# Mutating a Minibinder Against an Arm DNA-Binding Domain Protein

The target is an Arm DNA-binding domain-containing protein from Bacteroides.

Target sequence: MEEQYFFNEVQARFHLRKPKANKPTNIYLVCRINGKQVKLSTGVKVYPEHWNEEKQEAYISCRLSELDNRNNTITNEKLTELKASFVEYKYYLCQHPNEMEQGVELLRKFIYKDTMVKKQETENAIHWLRNAIIADKNIGESTRADYIKQIKFFEIFLNETGRCPISFSDINLPLSLIHISEPTRLELEHLV

Starting minibinder: MNKYELFAAMAEYLIQLFSSFFDFDQDKVFDLLDEYEDADEKDKKKLEKEISKIILKNLKKLQ

Backbone model:
């Protein structure tokens, strides 16, 4: 069996977006799946000078301020969570080698399994996007109308998918088919 | 949180949300958000429009 080979060979590391910056920078989870580099945002940041590349974590030290140590602790907690999710992903693929071709899509599901659509934050972001498009004098009316349709399609998409945490069993079932089949184009075009 | 910090937080949230579905040029959006943080009010308004257009372009990938 090749389960031990895949488990040992596929590794993930954290990379800083701007490793020489003098302010906090984004951290990516990076690995190679099916011969291609995959780079996923972790949602956390770190000062590059606080980053321990060998240990793959932020420093915690009595020489740092209480605020810096608190921020670094929060960052490290997230990174630890993501490392565990990556290990779960590898175990899952070892037990389901027939799903290897879906490896990147599956990785996203394991890495973002606890990402919930936060209704208020999403509504605020959509409101800001709509207002930016309405106020933009440098786009034509047909382009503006197209962007408003795209925003409405996105609202329908989020509502119908219910972006809740997805269990492992949902990965193998018609949830992805639901994404493909709904909303219908007739519904979207009627709402314009 | 002021309105500029709120915009940046929402854009970063949308980057996280999109990353759960597909690849896109995250570095470009983060680079613009870095510029946004340091920009004056006039340039912040221009950057908001540019960032929003990139986000909207990526929404087409959900179709």
């Amino acid at each position: 069996m090749e389960e031990q080979y895949f488990f040992n060979e596929v590794q993930a590391r954290f990379h800083l977006r701007k490793p020489k910056a003098n302010k906090p920078t984004n951290i990516y989870l990076v690995c190679r799946i099916n011969g291609k580099q995959v780079k996923l945002s972790t949602g956390v940041k770190v000062y590059p000078e606080h980053w321990n590349e060998e240990k793959q974590e932020a420093y915690i030290s009595c020489r740092l301020s209480e605020l810096d140590n608190r921020n670094n602790t929060i960052t490290n907690e997230k990174l630890t969570e993501l490392k565990a999710s990556f290990v779960e992903y590898k175990y899952y693929l070892c037990q389901h080698p027939n799903e290897m071709e879906q490896g990147v899509e599956l990785l996203r599901k394991f890495i973002y399994k606890d990402t919930m659509v936060k209704k208020q934050e999403t509504e605020n972001a959509i409101h800001w996007l709509r207002n930016a498009i309405i106020a933009d004098k440098n786009i034509g009316e047909s382009t503006r109308a197209d962007y408003i349709k795209q925003i409405k399609f996105f609202e329908i998409f989020l509502n119908e998918t219910g972006r809740c945490p997805i269990s492992f069993s949902d990965i193998n079932l018609p949830l992805s088919l639901i994404h493909i089949s709904e909303p219908t184009r007739l519904e979207l075009e009627h709402l314009v | 949180m002021n309105k500029y910090e709120l915009f940046a937080a929402m854009a970063e949230y949308l980057i996280q949300l999109f990353s759960s579905f597909f690849d896109f040029d995250q570095d470009k959006v983060f680079d613009l958000l870095d510029e946004y943080e340091d920009a004056d009010e006039k340039d912040k308004k221009k950057l908001e429009k540019e960032i929003s257009k990139i986000i909207l372009k990526n929404l087409k990938k959900l179709q």

Every structure and binding outcome described here is computed rather than measured.

## 1. F22S

Here is what F22S does to this binder: it sharply lowers predicted affinity. Phe22, in the loop after the binder's first helix, only grazes target Arg108, yet the serine mutant cannot be docked with confidence. So faint a contact does not explain the loss, though the ring may support the binder's own fold. Phe22 stays.

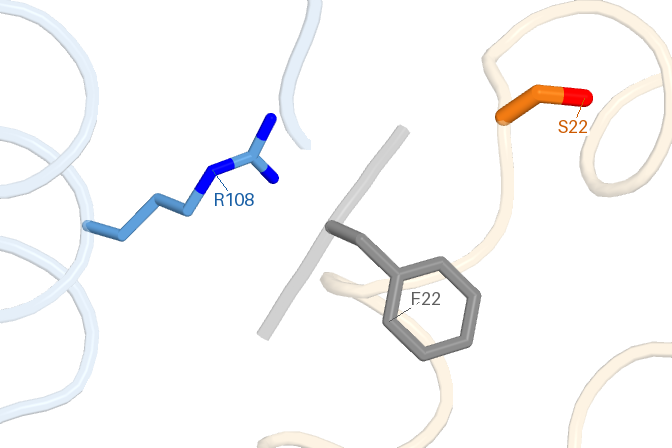
F22S near target Arg108, with the mutant laid onto the earlier pose; in all close-ups the old side chain is gray, the new one orange and target residues blue. The close-ups each come from a single predicted structure, whose polar contacts are dashed; only those that persist from model to model count as bonds in the text.

## 2. L14S/Q63L

Introduced into the starting design, L14S/Q63L produces essentially no change in predicted binding. Leu14 in helix 1 lies against target Ala125 and Leu129, and the terminal Gln63 against target Phe153. Neither replacement keeps a steady contact. The binder shifts, and its Gln16 loses hydrogen bonds to target Ser41 and Gly43. These losses do not account for the level result, and neither mutation is kept.

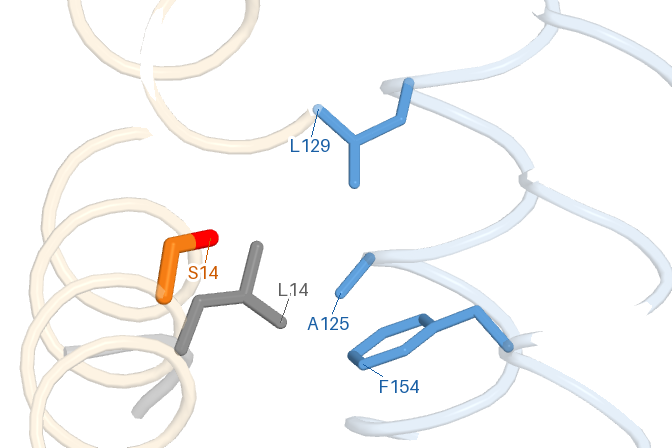
L14S with target Ala125, Leu129 and Phe154.

## 3. Q63K

Where Q63K is made, predicted affinity is roughly preserved. Lysine rests on target Phe153 as glutamine does, probably because both have a methylene stretch that can lie against a ring. The added charge brings no evident benefit, and Gln63 remains.

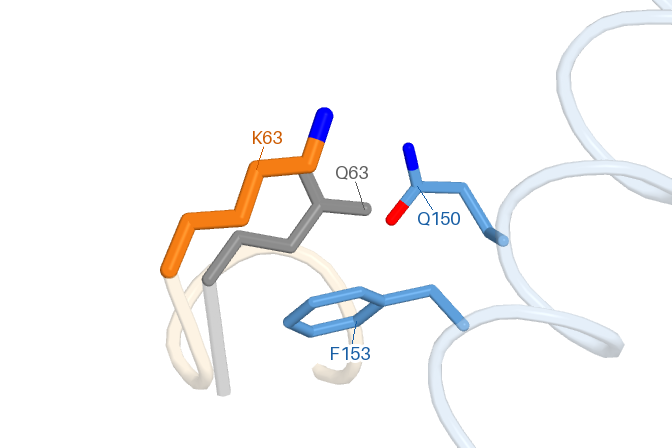
Q63K with target Gln150 and Phe153.

## 4. F30Y/S52A

The pair F30Y/S52A raises predicted affinity. In helix 2, Tyr30 keeps the phenylalanine's packing against target Arg17, Asn26 and Tyr28, while its hydroxyl adds a hydrogen bond to target Ser41. In helix 3, Ala52, like the serine, only brushes target Leu129 and Ala132.

The new bond is a plausible cause, but alanine also favors helices, so the credit cannot be divided. This mutant becomes the best design so far.

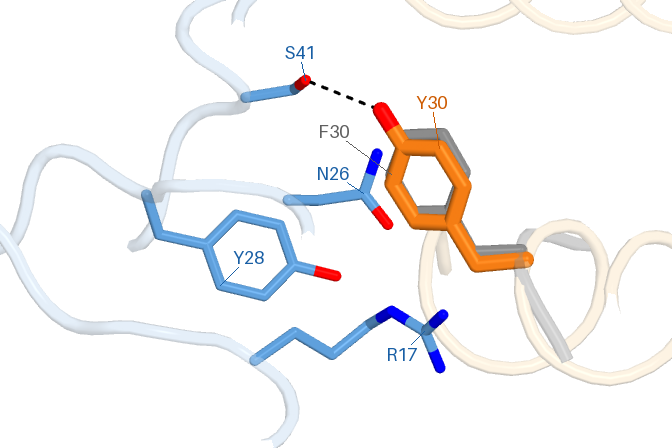
F30Y with target Arg17, Asn26, Tyr28 and Ser41.

## 5. S19F/D31S

Introduced into the best design so far, S19F/D31S produces a large loss in predicted binding, leaving no reliable model of the complex. Ser19 in helix 1 touches target Tyr112 and hydrogen-bonds through its backbone to target Arg108. Asp31 in helix 2 forms salt bridges with target Arg17 and Lys18. A bulky ring may crowd the first site, and serine removes the charge from the second. Either could be responsible, and both are discarded.

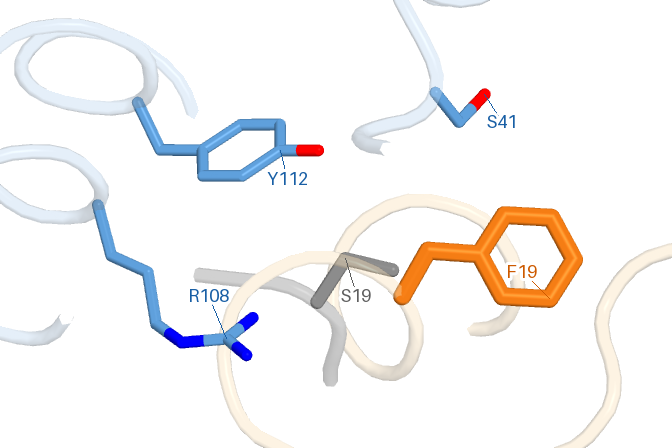
S19F with target Ser41, Arg108 and Tyr112, the mutant laid onto the earlier pose.

## 6. D27L

Where D27L is made, predicted affinity falls steeply, and the binder's placement becomes uncertain. Asp27 in helix 2 hydrogen-bonds to target Tyr28 and forms a salt bridge with target Lys39. Leucine can do neither, which probably leaves these polar groups poorly partnered. Asp27 is retained.

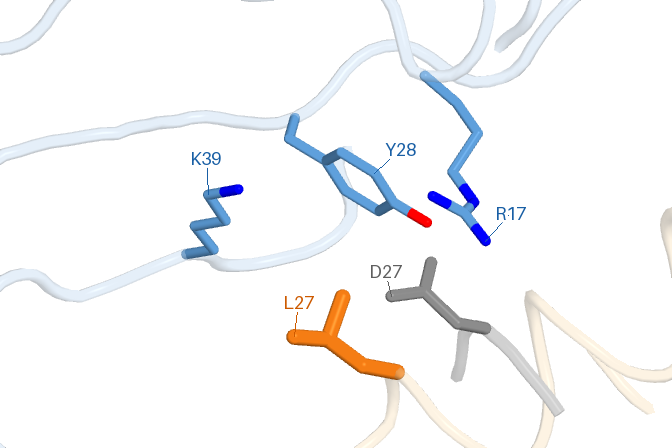
D27L with target Arg17, Tyr28 and Lys39.

## 7. S19Q

S19Q greatly raises predicted affinity. Gln19 keeps the serine's contacts with target Arg108 and Tyr112 and reaches further into the target. It packs against Leu40 and hydrogen-bonds to the backbones of Lys39 and Ser41 and to the side chains of Ser41 and Tyr112. Binder Gln16 and Gln26 each give up a bond to that serine.

An amide both donates and accepts hydrogen bonds, and glutamine appears long enough to deliver one to this target strand. The mutation is carried forward.

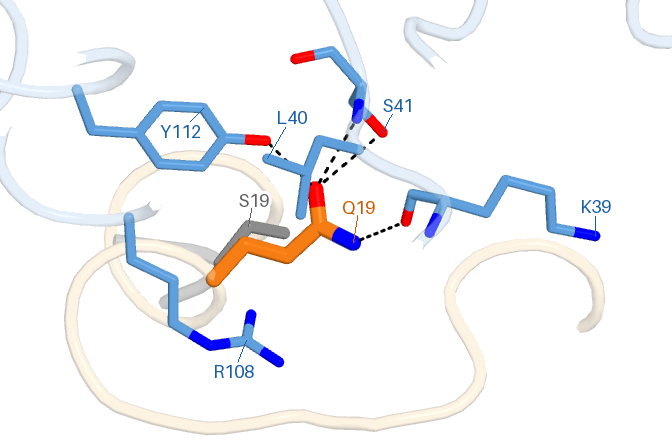
S19Q with target Lys39, Leu40, Ser41, Arg108 and Tyr112.

## 8. D27N

Introduced into the best design so far, D27N produces a large drop in predicted binding. Asn27 still hydrogen-bonds to target Tyr28 but loses the packing against it and the salt bridge to target Lys39. Binder Gln19 also loses its bond to the Lys39 backbone.

Asparagine is nearly the same shape as aspartate, so this result, together with D27L, suggests that the negative charge is what matters. Asp27 stays.

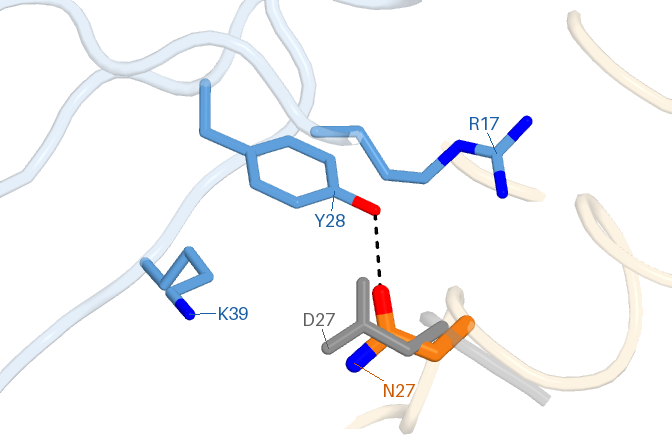
D27N with target Arg17, Tyr28 and Lys39.

## 9. L17F

Where L17F is made, predicted affinity climbs. Phe17 in helix 1 meets the same target residues as the leucine, Phe154 and Leu158, and the larger ring probably fills this hydrophobic patch more fully. Binder Phe21 gains contact with target Met116, although binder Phe18 leaves Phe154 and binder Asp31 loses its salt bridge to target Lys18. Phe17 joins the best design so far.

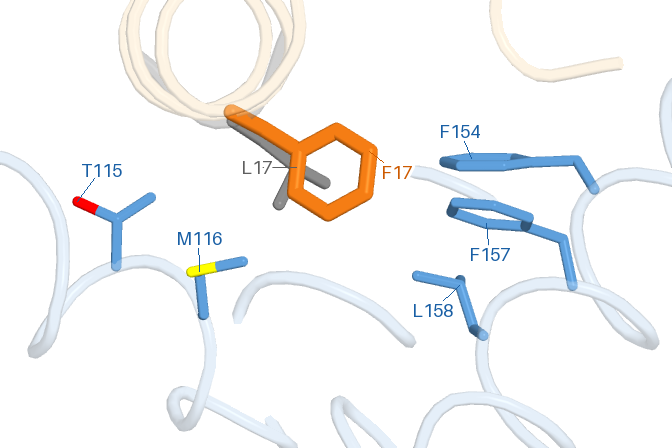
L17F with target Thr115, Met116, Phe154, Phe157 and Leu158.

## 10. L56V

L56V lowers predicted affinity. In helix 3, valine touches the same target residues as leucine: Ile133, Tyr147 and Ile151. The partners alone therefore do not explain the decline. Valine is shorter and less suited to a helix, so it may fit this nonpolar surface less snugly. Leu56 is kept.

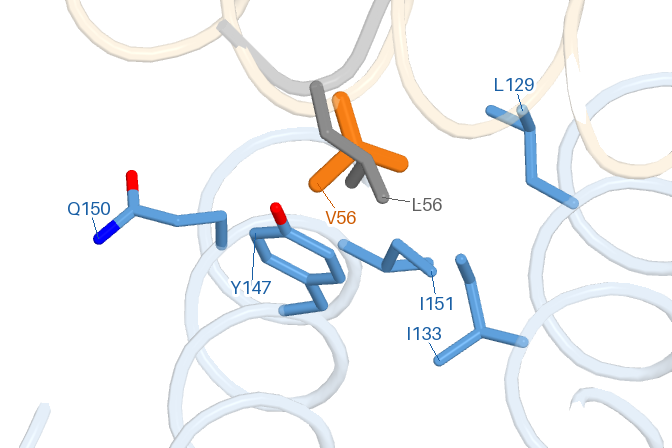
L56V with target Leu129, Ile133, Tyr147, Gln150 and Ile151.

## 11. Q19N/F22S

Introduced into the best design so far, Q19N/F22S produces a severe loss in predicted binding, with no dependable docking arrangement. Asparagine is a methylene shorter than glutamine and may fall short of target Lys39 and Ser41. Phe22, whose backbone now bonds to target Arg108, again loses its ring. Since F22S alone is already very damaging, this mutant says little about Asn19. Neither mutation is adopted.

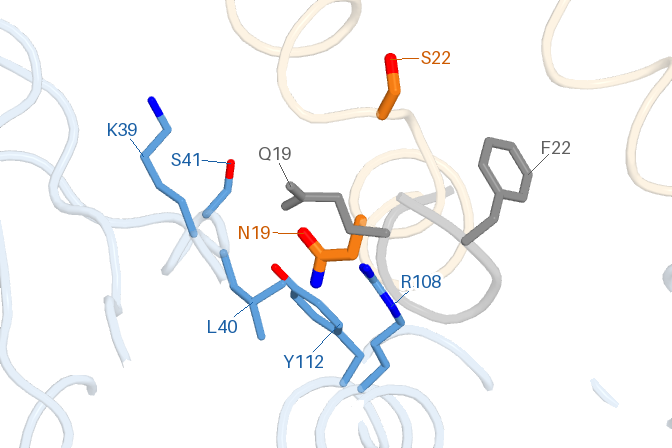
Q19N/F22S with target Lys39, Leu40, Ser41, Arg108 and Tyr112, the mutant laid onto the earlier pose.

## 12. F7V/L56K

Where F7V/L56K is made, predicted affinity slips. Phe7 in helix 1 lies against target Trp128, whereas Val7 only skims target Gln150. Lys56 makes no lasting contact in place of the leucine's hydrophobic packing. The binder moves, and its Met10 trades target Asn124 and Trp128 for Phe154. Shrinking one nonpolar anchor and charging another could each contribute, and both mutations are dropped.

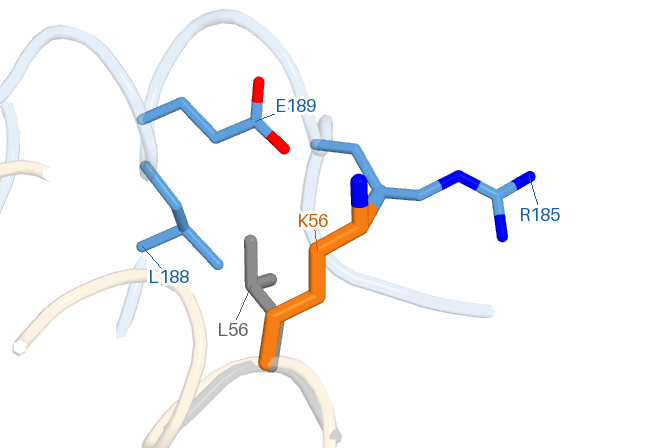
L56K with target Arg185, Leu188 and Glu189, the old binder laid onto the new pose.

## 13. D23V/Y30R

The pair D23V/Y30R strongly lowers predicted affinity, and no trustworthy complex emerges. Asp23, in the binder's loop, makes only marginal contact with target Arg108, while Tyr30 packs closely and bonds to target Ser41. Arginine would replace that ring with a positive charge near target Arg17, and valine might disturb the loop. Their effects cannot be separated, and neither is kept.

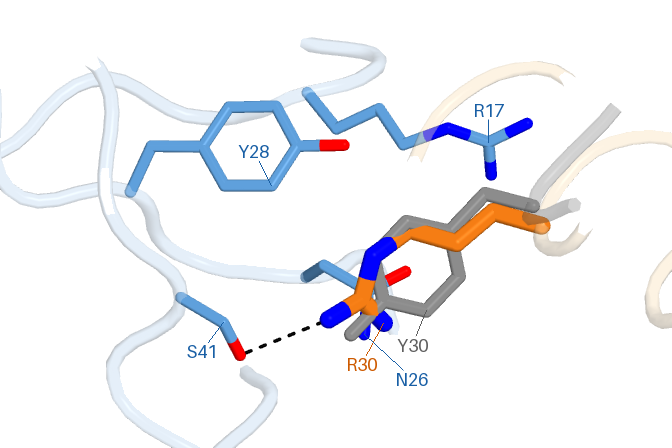
Y30R with target Arg17, Asn26, Tyr28 and Ser41.

## 14. L6E/Q26P

Introduced into the best design so far, L6E/Q26P produces a gain in predicted binding. Position 6 in helix 1 has no steady target contact before or after. Pro26 keeps the glutamine's packing on target Tyr28 but loses its hydrogen bond to the target Lys39 backbone. Meanwhile binder Asp25 gains a salt bridge to Lys39, and binder Glu12 bonds to target Ser41 as Gln19 loses its bond to that side chain.

Proline may stabilize the start of helix 2, and glutamate may suit a position away from the interface. Neither is tested alone, and both are carried forward.

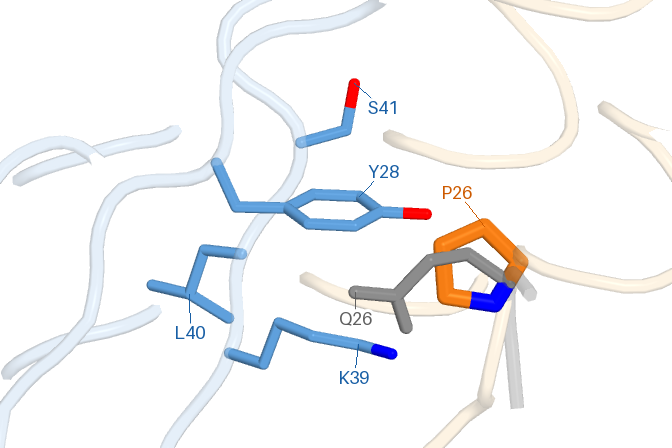
Q26P with target Tyr28, Lys39, Leu40 and Ser41.

## 15. Y30L

Where Y30L is made, predicted affinity declines. Leucine still packs against target Arg17, Asn26 and Tyr28 but cannot hydrogen-bond to target Ser41. Binder Phe17 also loses contact with target Met116. The result agrees with mutant 4 in suggesting a role for the hydroxyl, although the ring is removed here too. Tyr30 remains.

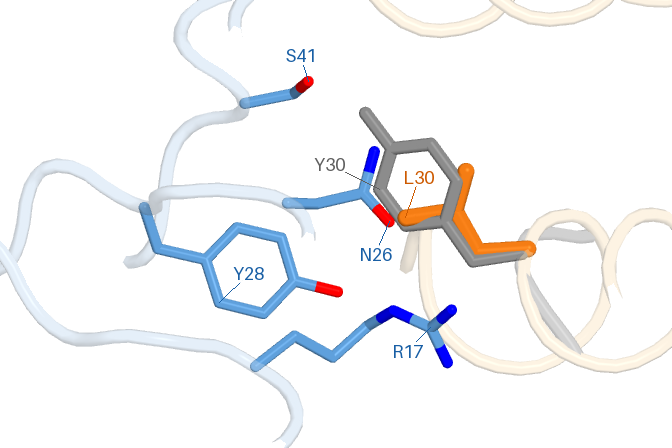
Y30L with target Arg17, Asn26, Tyr28 and Ser41.

## 16. I51V

I51V leaves predicted affinity about the same. Both side chains pack from helix 3 against target Trp128, so isoleucine's extra carbon seems dispensable. Binder Tyr13 gains contact with target Ala125, while binder Leu14 loses contact with Trp128 and binder Asp38 its salt bridge to target Lys23. Ile51 stays.

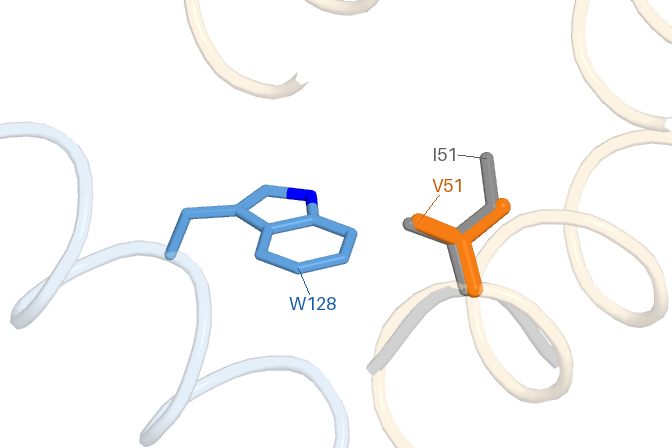
I51V with target Trp128.

## 17. K49Q

Introduced into the best design so far, K49Q produces no appreciable change in predicted binding. Lys49 in helix 3 rests against target Asp136 without forming a salt bridge. Glutamine keeps that contact, touches target Ala132 and hydrogen-bonds to the backbone of target Ala135. A new hydrogen bond need not help, perhaps because it merely replaces one to water. Lys49 is retained.

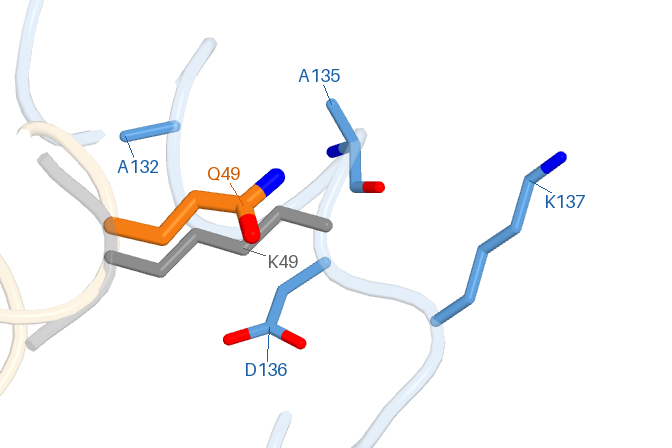
K49Q with target Ala132, Ala135, Asp136 and Lys137.

## 18. L59M

Where L59M is made, predicted affinity holds roughly steady. Methionine packs from helix 3 against target Gln150 and Phe154, just as leucine does. The site appears to accept either of these similarly sized nonpolar side chains, and Leu59 stays.

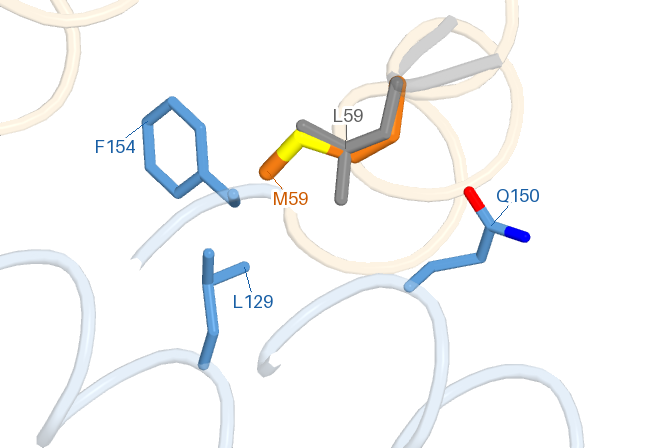
L59M with target Leu129, Gln150 and Phe154.

## What the target wants from a binder

The best design overall is mutant 14, which carries L6E/L17F/S19Q/Q26P/F30Y/S52A. Its interface is modelled with confidence, and it is predicted to bind far better than the starting design.

Final sequence: MNKYEEFAAMAEYLIQFFQSFFDFDPDKVYDLLDEYEDADEKDKKKLEKEIAKIILKNLKKLQ

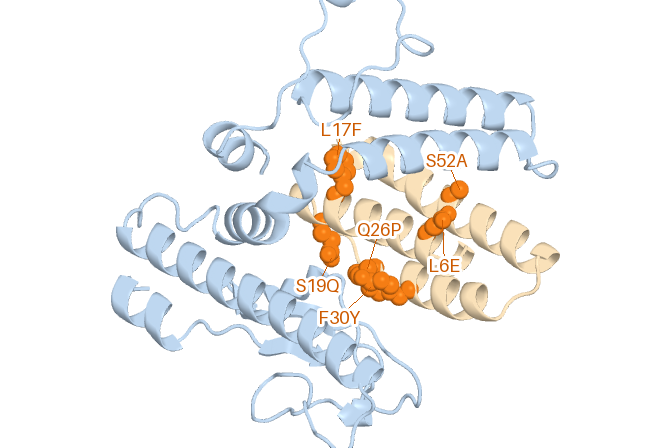
The final complex, with the target pale blue, the binder pale orange and side chains that differ from the start as orange spheres.

On the target's polar surface, the predictions favor closely matched side chains. Binder position 19 suits glutamine, which reaches the backbone of target Lys39 and Ser41. Position 27 calls for aspartate opposite target Tyr28 and Lys39, and position 30 for tyrosine, which combines packing with a bond to Ser41. Binder Asp31, Asp34, Glu37 and Asp38 complement target Arg17, Lys18 and Lys23, though none is tested alone.

On the target's helices, the predictions favor substantial nonpolar side chains: phenylalanine at binder position 17 against Phe154 and Leu158, and leucine at 56 against Ile133, Tyr147 and Ile151. Binder Phe7 covers target Trp128, while positions 49, 51, 59 and 63 tolerate the substitutions tried. Glu6 with Pro26, and Ala52 with Tyr30, are supported as pairs.

The predictions argue against neutralizing Asp27, shortening Leu56, exchanging Tyr30 for leucine, or replacing Phe22 with serine, even though that loop residue makes little contact with the target.